# Swaps in a minibinder against a sensor histidine kinase

The target is a sensor histidine kinase from Actinomycetes, possibly a single domain of it.

Target sequence: LRAPADALEPWPPERFEIAVDDLLDAHRSLGGTVELTRSGTPVTLSGEQANALQRALQEALSNARRHAPGAPVTATLAWHDDRVQLSVRNPLASARPAGAPGGGYGLIGMRERFESLPRGGSATVQDADGWFTLRAEAGLR

Starting binder: MTRAERLLFAIFVAIIDDFAEEGPDAEDLAFIGRRFLEYWLEAGDERRKDSYAIRQRIREEWRAERRRRR

This is the structural model for those sequences.
């Protein structure tokens, strides 16, 4: 999903929740397994914040489909007073699908995207102990 | 857009993302999109079960098509 380069209007939480559900439904429609746990009270996000979080989830799900096909994905979306956090995890496959060179360009740029947000942010990815883990957060205050 | 239209669009975007590392141009995307729609409709009620096979079939055909165009 691509967003326009222009400044984006704020996203009410209902719009963001729909966008998240659409990504999960697309992943499932393509044969994937994903469970999302939500906590806290969603708030309105700036367009930049919403797009960064949406892209992070989208890239993590695509990474799972390309590099760990069939692996169950576990995601969390946690809303706090001062930040919102996204976590996406899947087990790593012992063999990688053919034709996946140069993977993760979206994941590589993600750190800079979150750090550039108006209220700050961060993103990390790890391949460790048999798991892929993405953690991203956007500051709210 | 309806819920069904949003879902189809989200699926199409997900497929484009899955192929993005291989550098599709606009003609490639049109090929991928036409084949996806054709096979998705062909699969009917078995879409979830057939989804991985559909993607691999499109990938193989697309790679063959790219070789022919070179």
């Amino acid at each position: 999903l691509r967003a326009p380069a222009d400044a984006l209007e704020p996203w009410p939480p209902e719009r963001f929740e729909i966008a998240v559900d659409d990504l999960l439904d697309a992943h499932r429609s393509l044969g994937g397994t994903v469970e999302l746990t939500r906590s806290g009270t969603p708030v309105t996000l700036s367009g930049e914040q919403a797009n960064a979080l949406q892209r992070a989830l989208q890239e993590a799900l695509s990474n799972a489909r390309r590099h760990a096909p069939g692996a169950p994905v576990t995601a969390t979306l946690a809303w706090h007073d001062d930040r919102v956090q996204l976590s996406v995890r899947n087990p790593l496959a012992s063999a990688r699908p053919a034709g996946a060179p140069g993977g993760g360009y979206g994941l590589i740029g993600m750190r800079e995207r979150f750090e550039s947000l108006p209220r700050g942010g961060s993103a990390t990815v790890q391949d460790a102990d048999g798991w892929f883990t993405l953690r991203a957060e956007a500051g709210l205050r | 857009m309806t819920r069904a239209e949003r879902l189809l669009f989200a699926i199409f975007v997900a497929i484009i993302d899955d192929f993005a590392e291989e550098g599709p141009d606009a003609e490639d995307l049109a090929f991928i999109g036409r084949r996806f729609l054709e096979y998705w409709l062909e699969a009917g009620d078995e879409r979830r079960k057939d989804s991985y096979a559909i993607r691999q079939r499109i990938r193989e055909e697309w790679r063959a098509e790219r070789r022919r165009r070179r």

All structures and binding outcomes here are computed, not measured.

## Step 1

Problem. In which direction does A10V, in the binder's first helix, shift predicted affinity?

Solution. Neither; it stays about level, so the starting binder remains the working design. Alanine rests against target D22, and valine also reaches L23 and A26, while binder E21 stops packing against target R66. There seems to be room for valine, but no net benefit.

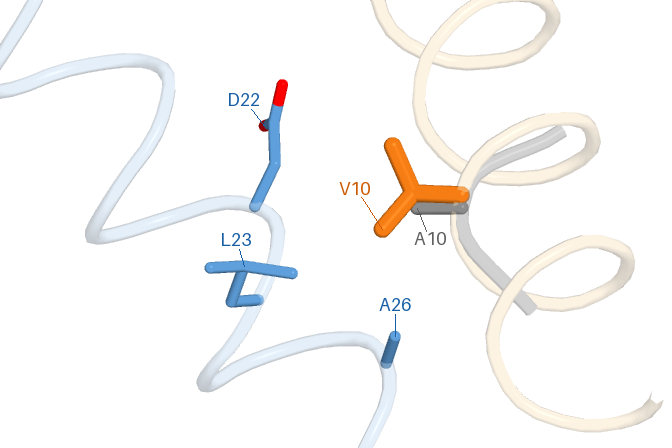
A10V beside target D22, L23 and A26, with the old side chain gray, the new one orange and target residues blue. Throughout, dashed lines are the polar contacts of just the one model drawn; a bond that most other predictions lack is treated as absent in the text.

## Step 2

Problem. What would you expect from L29K, in the second helix?

Solution. Expect stronger binding; this becomes the working design. Neither leucine nor lysine touches the target consistently, so contacts do not explain the gain.

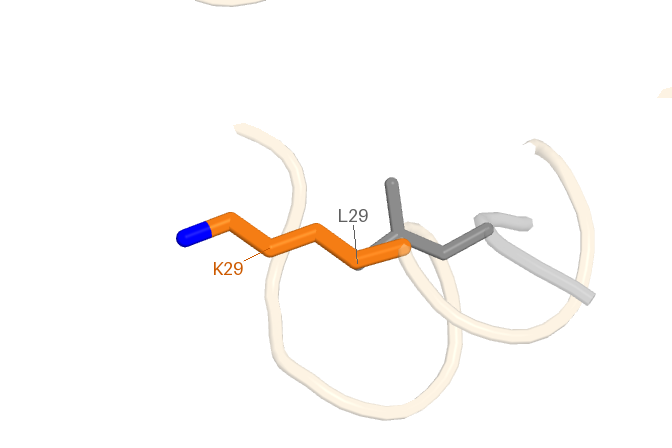
L29K, with no target residue near enough to draw.

## Step 3

Problem. Does L7H/A10R, in the first helix, weaken or strengthen the modelled grip?

Solution. It weakens it greatly, and the pair is dropped. Binder L7 and A10 lie against target D25 and D22, but the variant has no reliable placement. Arginine could in principle pair with these acids, yet may be too bulky here. Either swap could be responsible.

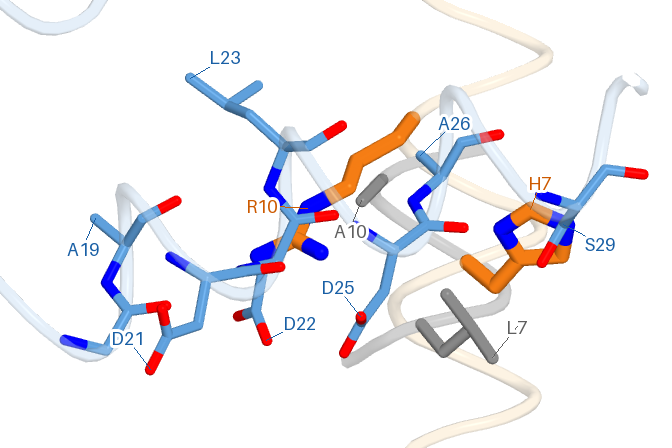
L7H/A10R laid onto the earlier pose, near target D22, D25 and A26.

## Step 4

Problem. After D18W/E21P, further along that helix, does predicted binding go down?

Solution. Yes, sharply, and the working design stands. Binder D18 hydrogen-bonds to target S62 and forms a salt bridge with R65; binder E21 bridges to target R66 and hydrogen-bonds to H67. The variant cannot be docked with confidence. Both negative charges are gone, and proline may also distort the helix.

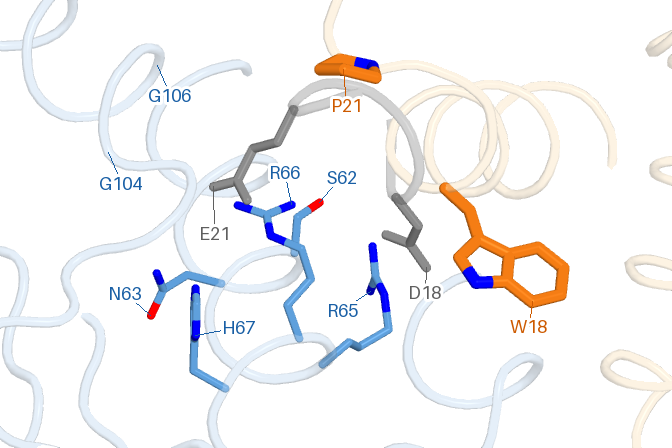
D18W/E21P near target S62, R65, R66 and H67.

## Step 5

Problem. Assume I11H/E21L is introduced into the first helix. Is binding predicted to drop?

Solution. Yes, and the pair is set aside. Binder I11 covers target A26, S29 and L30, whereas histidine keeps only A26. Leucine at 21 touches target R66 and H67 but cannot make glutamate's salt bridge or hydrogen bond. The binder shifts, and its L7 leaves target D25. Lost nonpolar contact and lost charge pairing may both contribute.

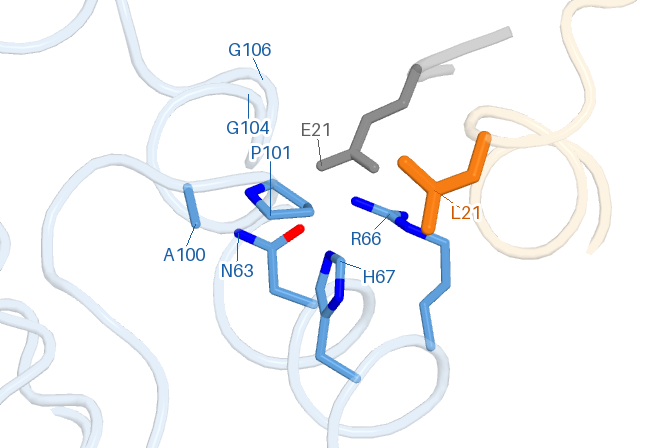
E21L near target N63, R66 and H67.

## Step 6

Problem. Is the first-helix variant V13D predicted to bind less well than the working design?

Solution. No, it should bind better, and it is carried forward. Valine only grazes target Q58, while aspartate forms a salt bridge with target R2. The new charge pair plausibly explains the gain.

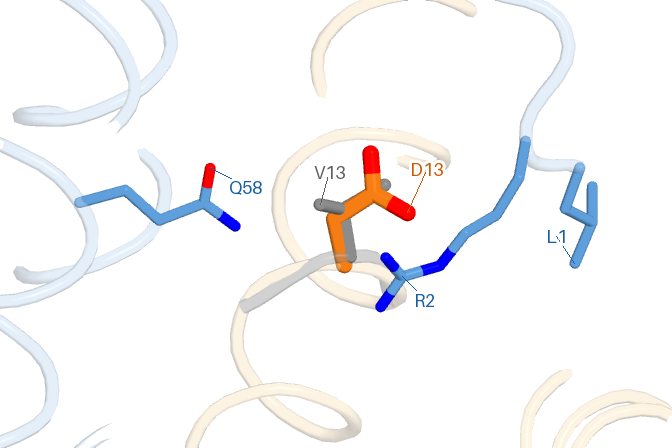
V13D near target L1, R2 and Q58.

## Step 7

Problem. Predict how R70Q, at the binder's tail, shifts affinity.

Solution. Affinity is likely unchanged, and the swap is not kept. Neither residue has a lasting contact with the target, so this charge appears to matter little.

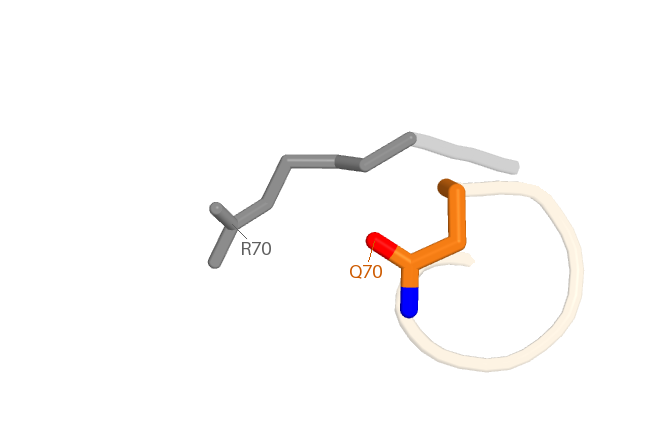
R70Q, with no target residue close enough to show.

## Step 8

Problem. What would you expect from L7Y/R55I, in the first and third helices?

Solution. Expect much weaker binding; both swaps are discarded. Binder L7 sits against target D25, and binder R55 lies near the like-charged target R65. Removing that repulsion might seem helpful, but no dependable binding arrangement emerges. Tyrosine may be too large for leucine's place, though the two effects cannot be separated.

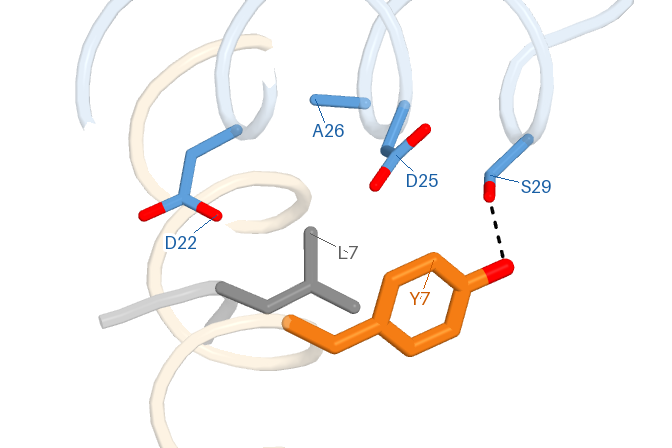
L7Y near target D22, D25, A26 and S29.

## Step 9

Problem. Does A10G/E21K, in the first helix, loosen or tighten the predicted grip?

Solution. It loosens it severely, so the working design stays. Binder A10 touches target D22 and binder E21 pairs with target R66, whereas the variant's position is uncertain. Glycine removes a methyl group and favors helices less, and lysine brings a positive charge toward an arginine. Either could hurt.

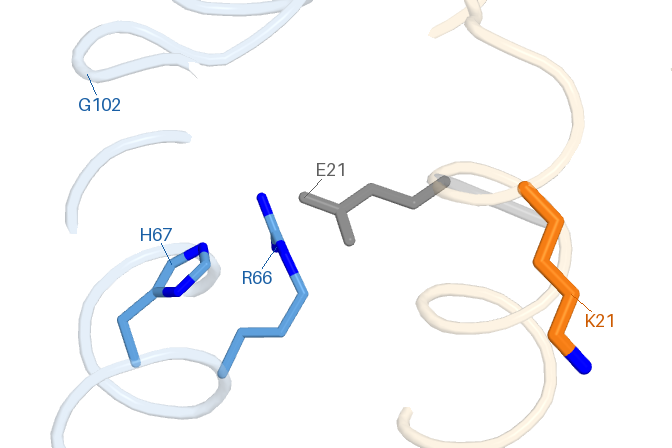
E21K near target R66, H67 and G102.

## Step 10

Problem. With L7Q alone, does modelled binding go down?

Solution. Yes, a long way, and leucine stays. Glutamine scarcely reaches target D25, where leucine makes steady contact. A new hydrogen bond from binder R55 to the backbone of target L30 does not compensate. The site seems to prefer leucine's shape and nonpolar surface, which also fits the histidine and tyrosine variants.

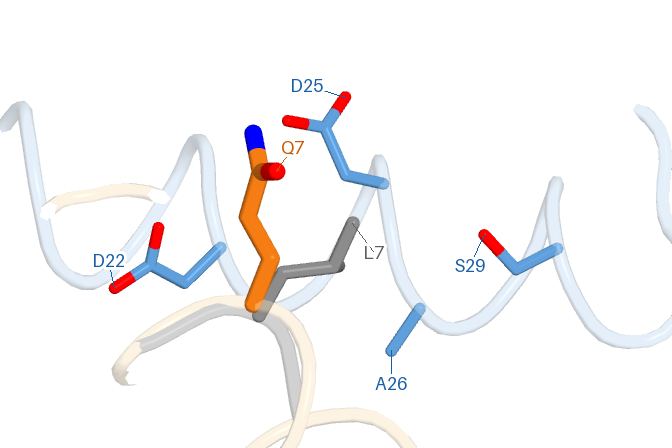
L7Q near target D22, D25, A26 and S29.

## Step 11

Problem. Assume S51A/Y52A is introduced into the third helix. Is binding predicted to drop?

Solution. No, it is predicted to rise, and both swaps join the working design. Binder S51 touches only target L30, and Y52 has no stable contact. Now A51 meets target S29 and L30, and A52 also meets L30. Small nonpolar side chains may let this helix settle against the leucine, though neither swap can be credited alone.

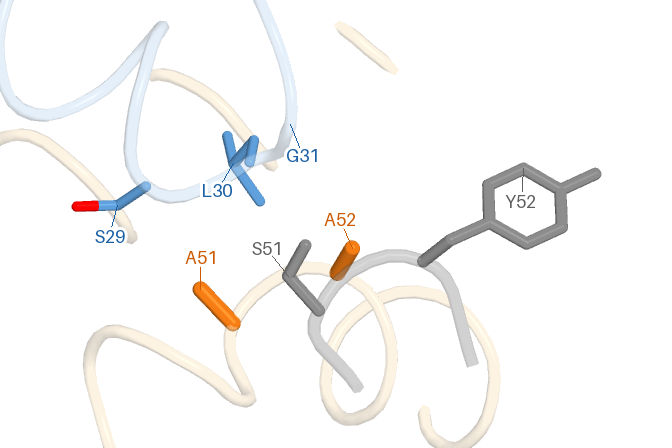
S51A/Y52A beside target S29, L30 and G31.

## Step 12

Problem. Is D18Q/A52F, in the first and third helices, expected to bind less well than the working design?

Solution. Yes, far less well, and it is not adopted. Glutamine still touches target R65 and hydrogen-bonds to its backbone, but loses aspartate's salt bridge there and its bonds to target S62. Binder D17 also loses its bridge to target R55. Phenylalanine, like alanine, contacts target L30. The missing charge at 18 is a plausible cause, but added bulk at 52 could contribute.

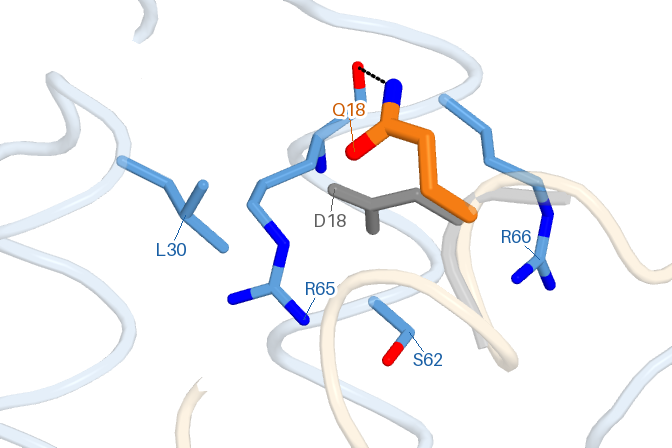
D18Q near target S62, R65 and R66.

## Step 13

Problem. Predict how D17A/I58V, in the first and third helices, shifts affinity.

Solution. Upward; affinity likely rises, and both swaps are kept. Alanine at 17 retains contact with target Q58 and a backbone hydrogen bond to S62. It gives up aspartate's salt bridge to target R55 and hydrogen bonds to Q58 and R66, while binder I11 loses target L30. Binder position 58 makes no regular contact before or after. These losses do not explain the gain, but D17's charge is evidently dispensable here.

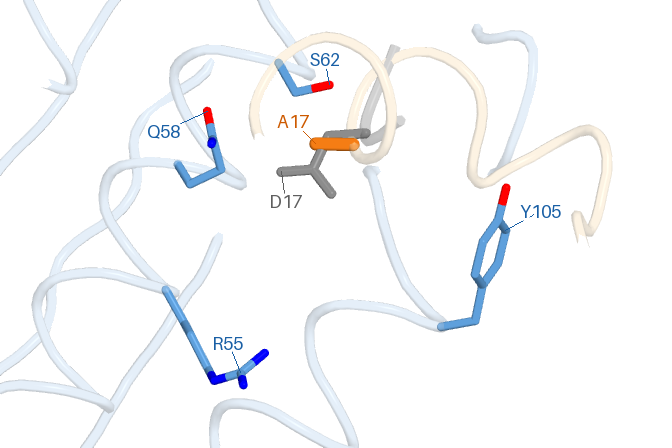
D17A near target R55, Q58 and S62.

## Step 14

Problem. What would you expect from F9I, in the first helix?

Solution. Expect roughly unchanged binding, so F9 stays. Although its neighbor A10 is at the interface, neither hydrophobic side chain at 9 engages the target steadily.

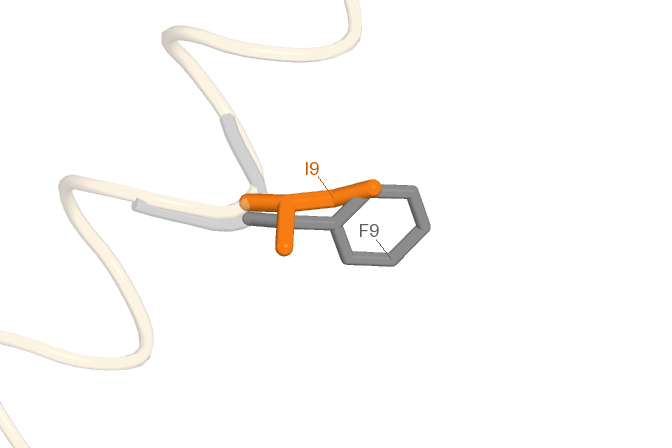
F9I, with no target residue within drawing range.

## Step 15

Problem. Does A30E, in the second helix, weaken or strengthen the computed grip?

Solution. Neither, and the working design is unchanged. Both residues lack persistent target contact, so the added charge apparently finds no partner there.

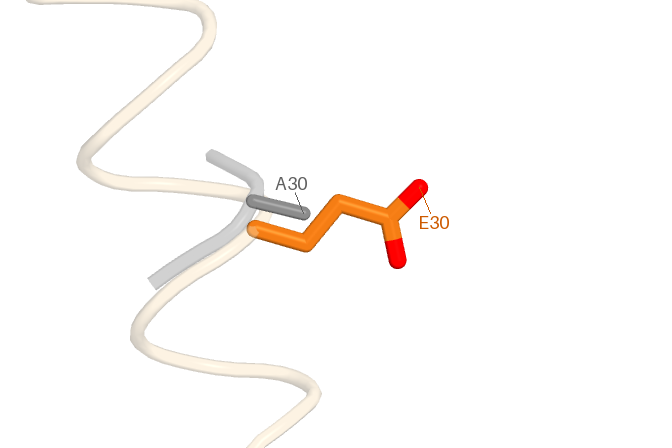
A30E, with no target residue nearby to draw.

## Step 16

Problem. After E21K alone, does predicted binding go down?

Solution. Yes, steeply, and glutamate stays. Its salt bridge with target R66 is lost, and the variant has no trustworthy placement, probably because attraction becomes repulsion. This swap may therefore have been enough to cause the drop in step 9.

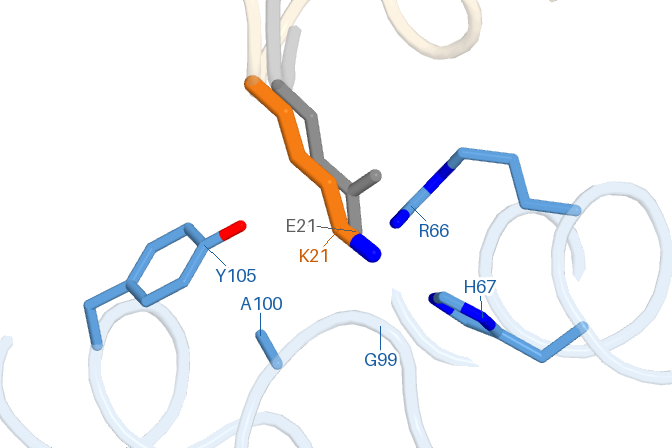
E21K laid onto the earlier pose, near target R66, H67 and Y105.

## What this target wants

The best design carries V13D, D17A, L29K, S51A, Y52A and I58V. It is predicted to bind far better than the start, with a confidently modelled interface.

Final binder: MTRAERLLFAIFDAIIADFAEEGPDAEDKAFIGRRFLEYWLEAGDERRKDAAAIRQRVREEWRAERRRRR

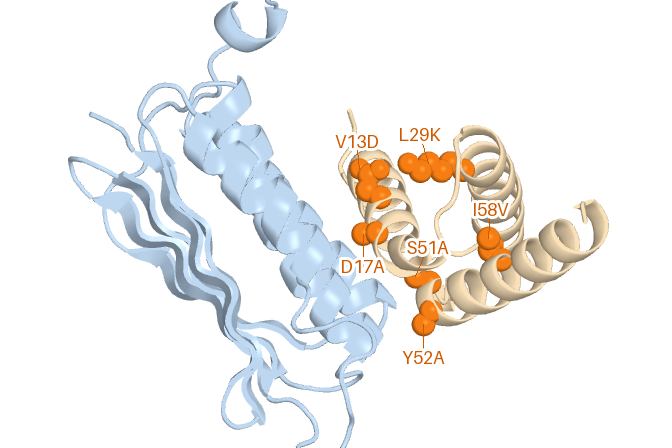
The final complex, with the target pale blue, the binder pale orange and side chains that differ from the start as orange spheres.

The predictions favor a first helix whose charges complement the target's. Binder R3 and R6, never varied, pair with target D25 and D22. Binder D18 engages target S62 and R65, and binder E21 pairs with target R66. Aspartate at 13 is also favored, although its bridge to target R2 is not among the final design's steady contacts.

Between these charges, the predictions favor nonpolar side chains of modest size: binder L7 against target D25, alanine or valine at 10 against D22, I11 against A26 and S29, and A17 against Q58. In the third helix, alanines at 51 and 52 suit target L30, judged as a pair. Lysine at binder position 29 is favored for reasons the contacts leave open.

The clearest swaps to avoid are glutamine at 7 and lysine at 21, each strongly disfavored alone. Other replacements of L7, I11, D18 or E21, arginine or glycine at 10, isoleucine at 55 and phenylalanine at 52 fare poorly in pairs, so their individual costs remain uncertain.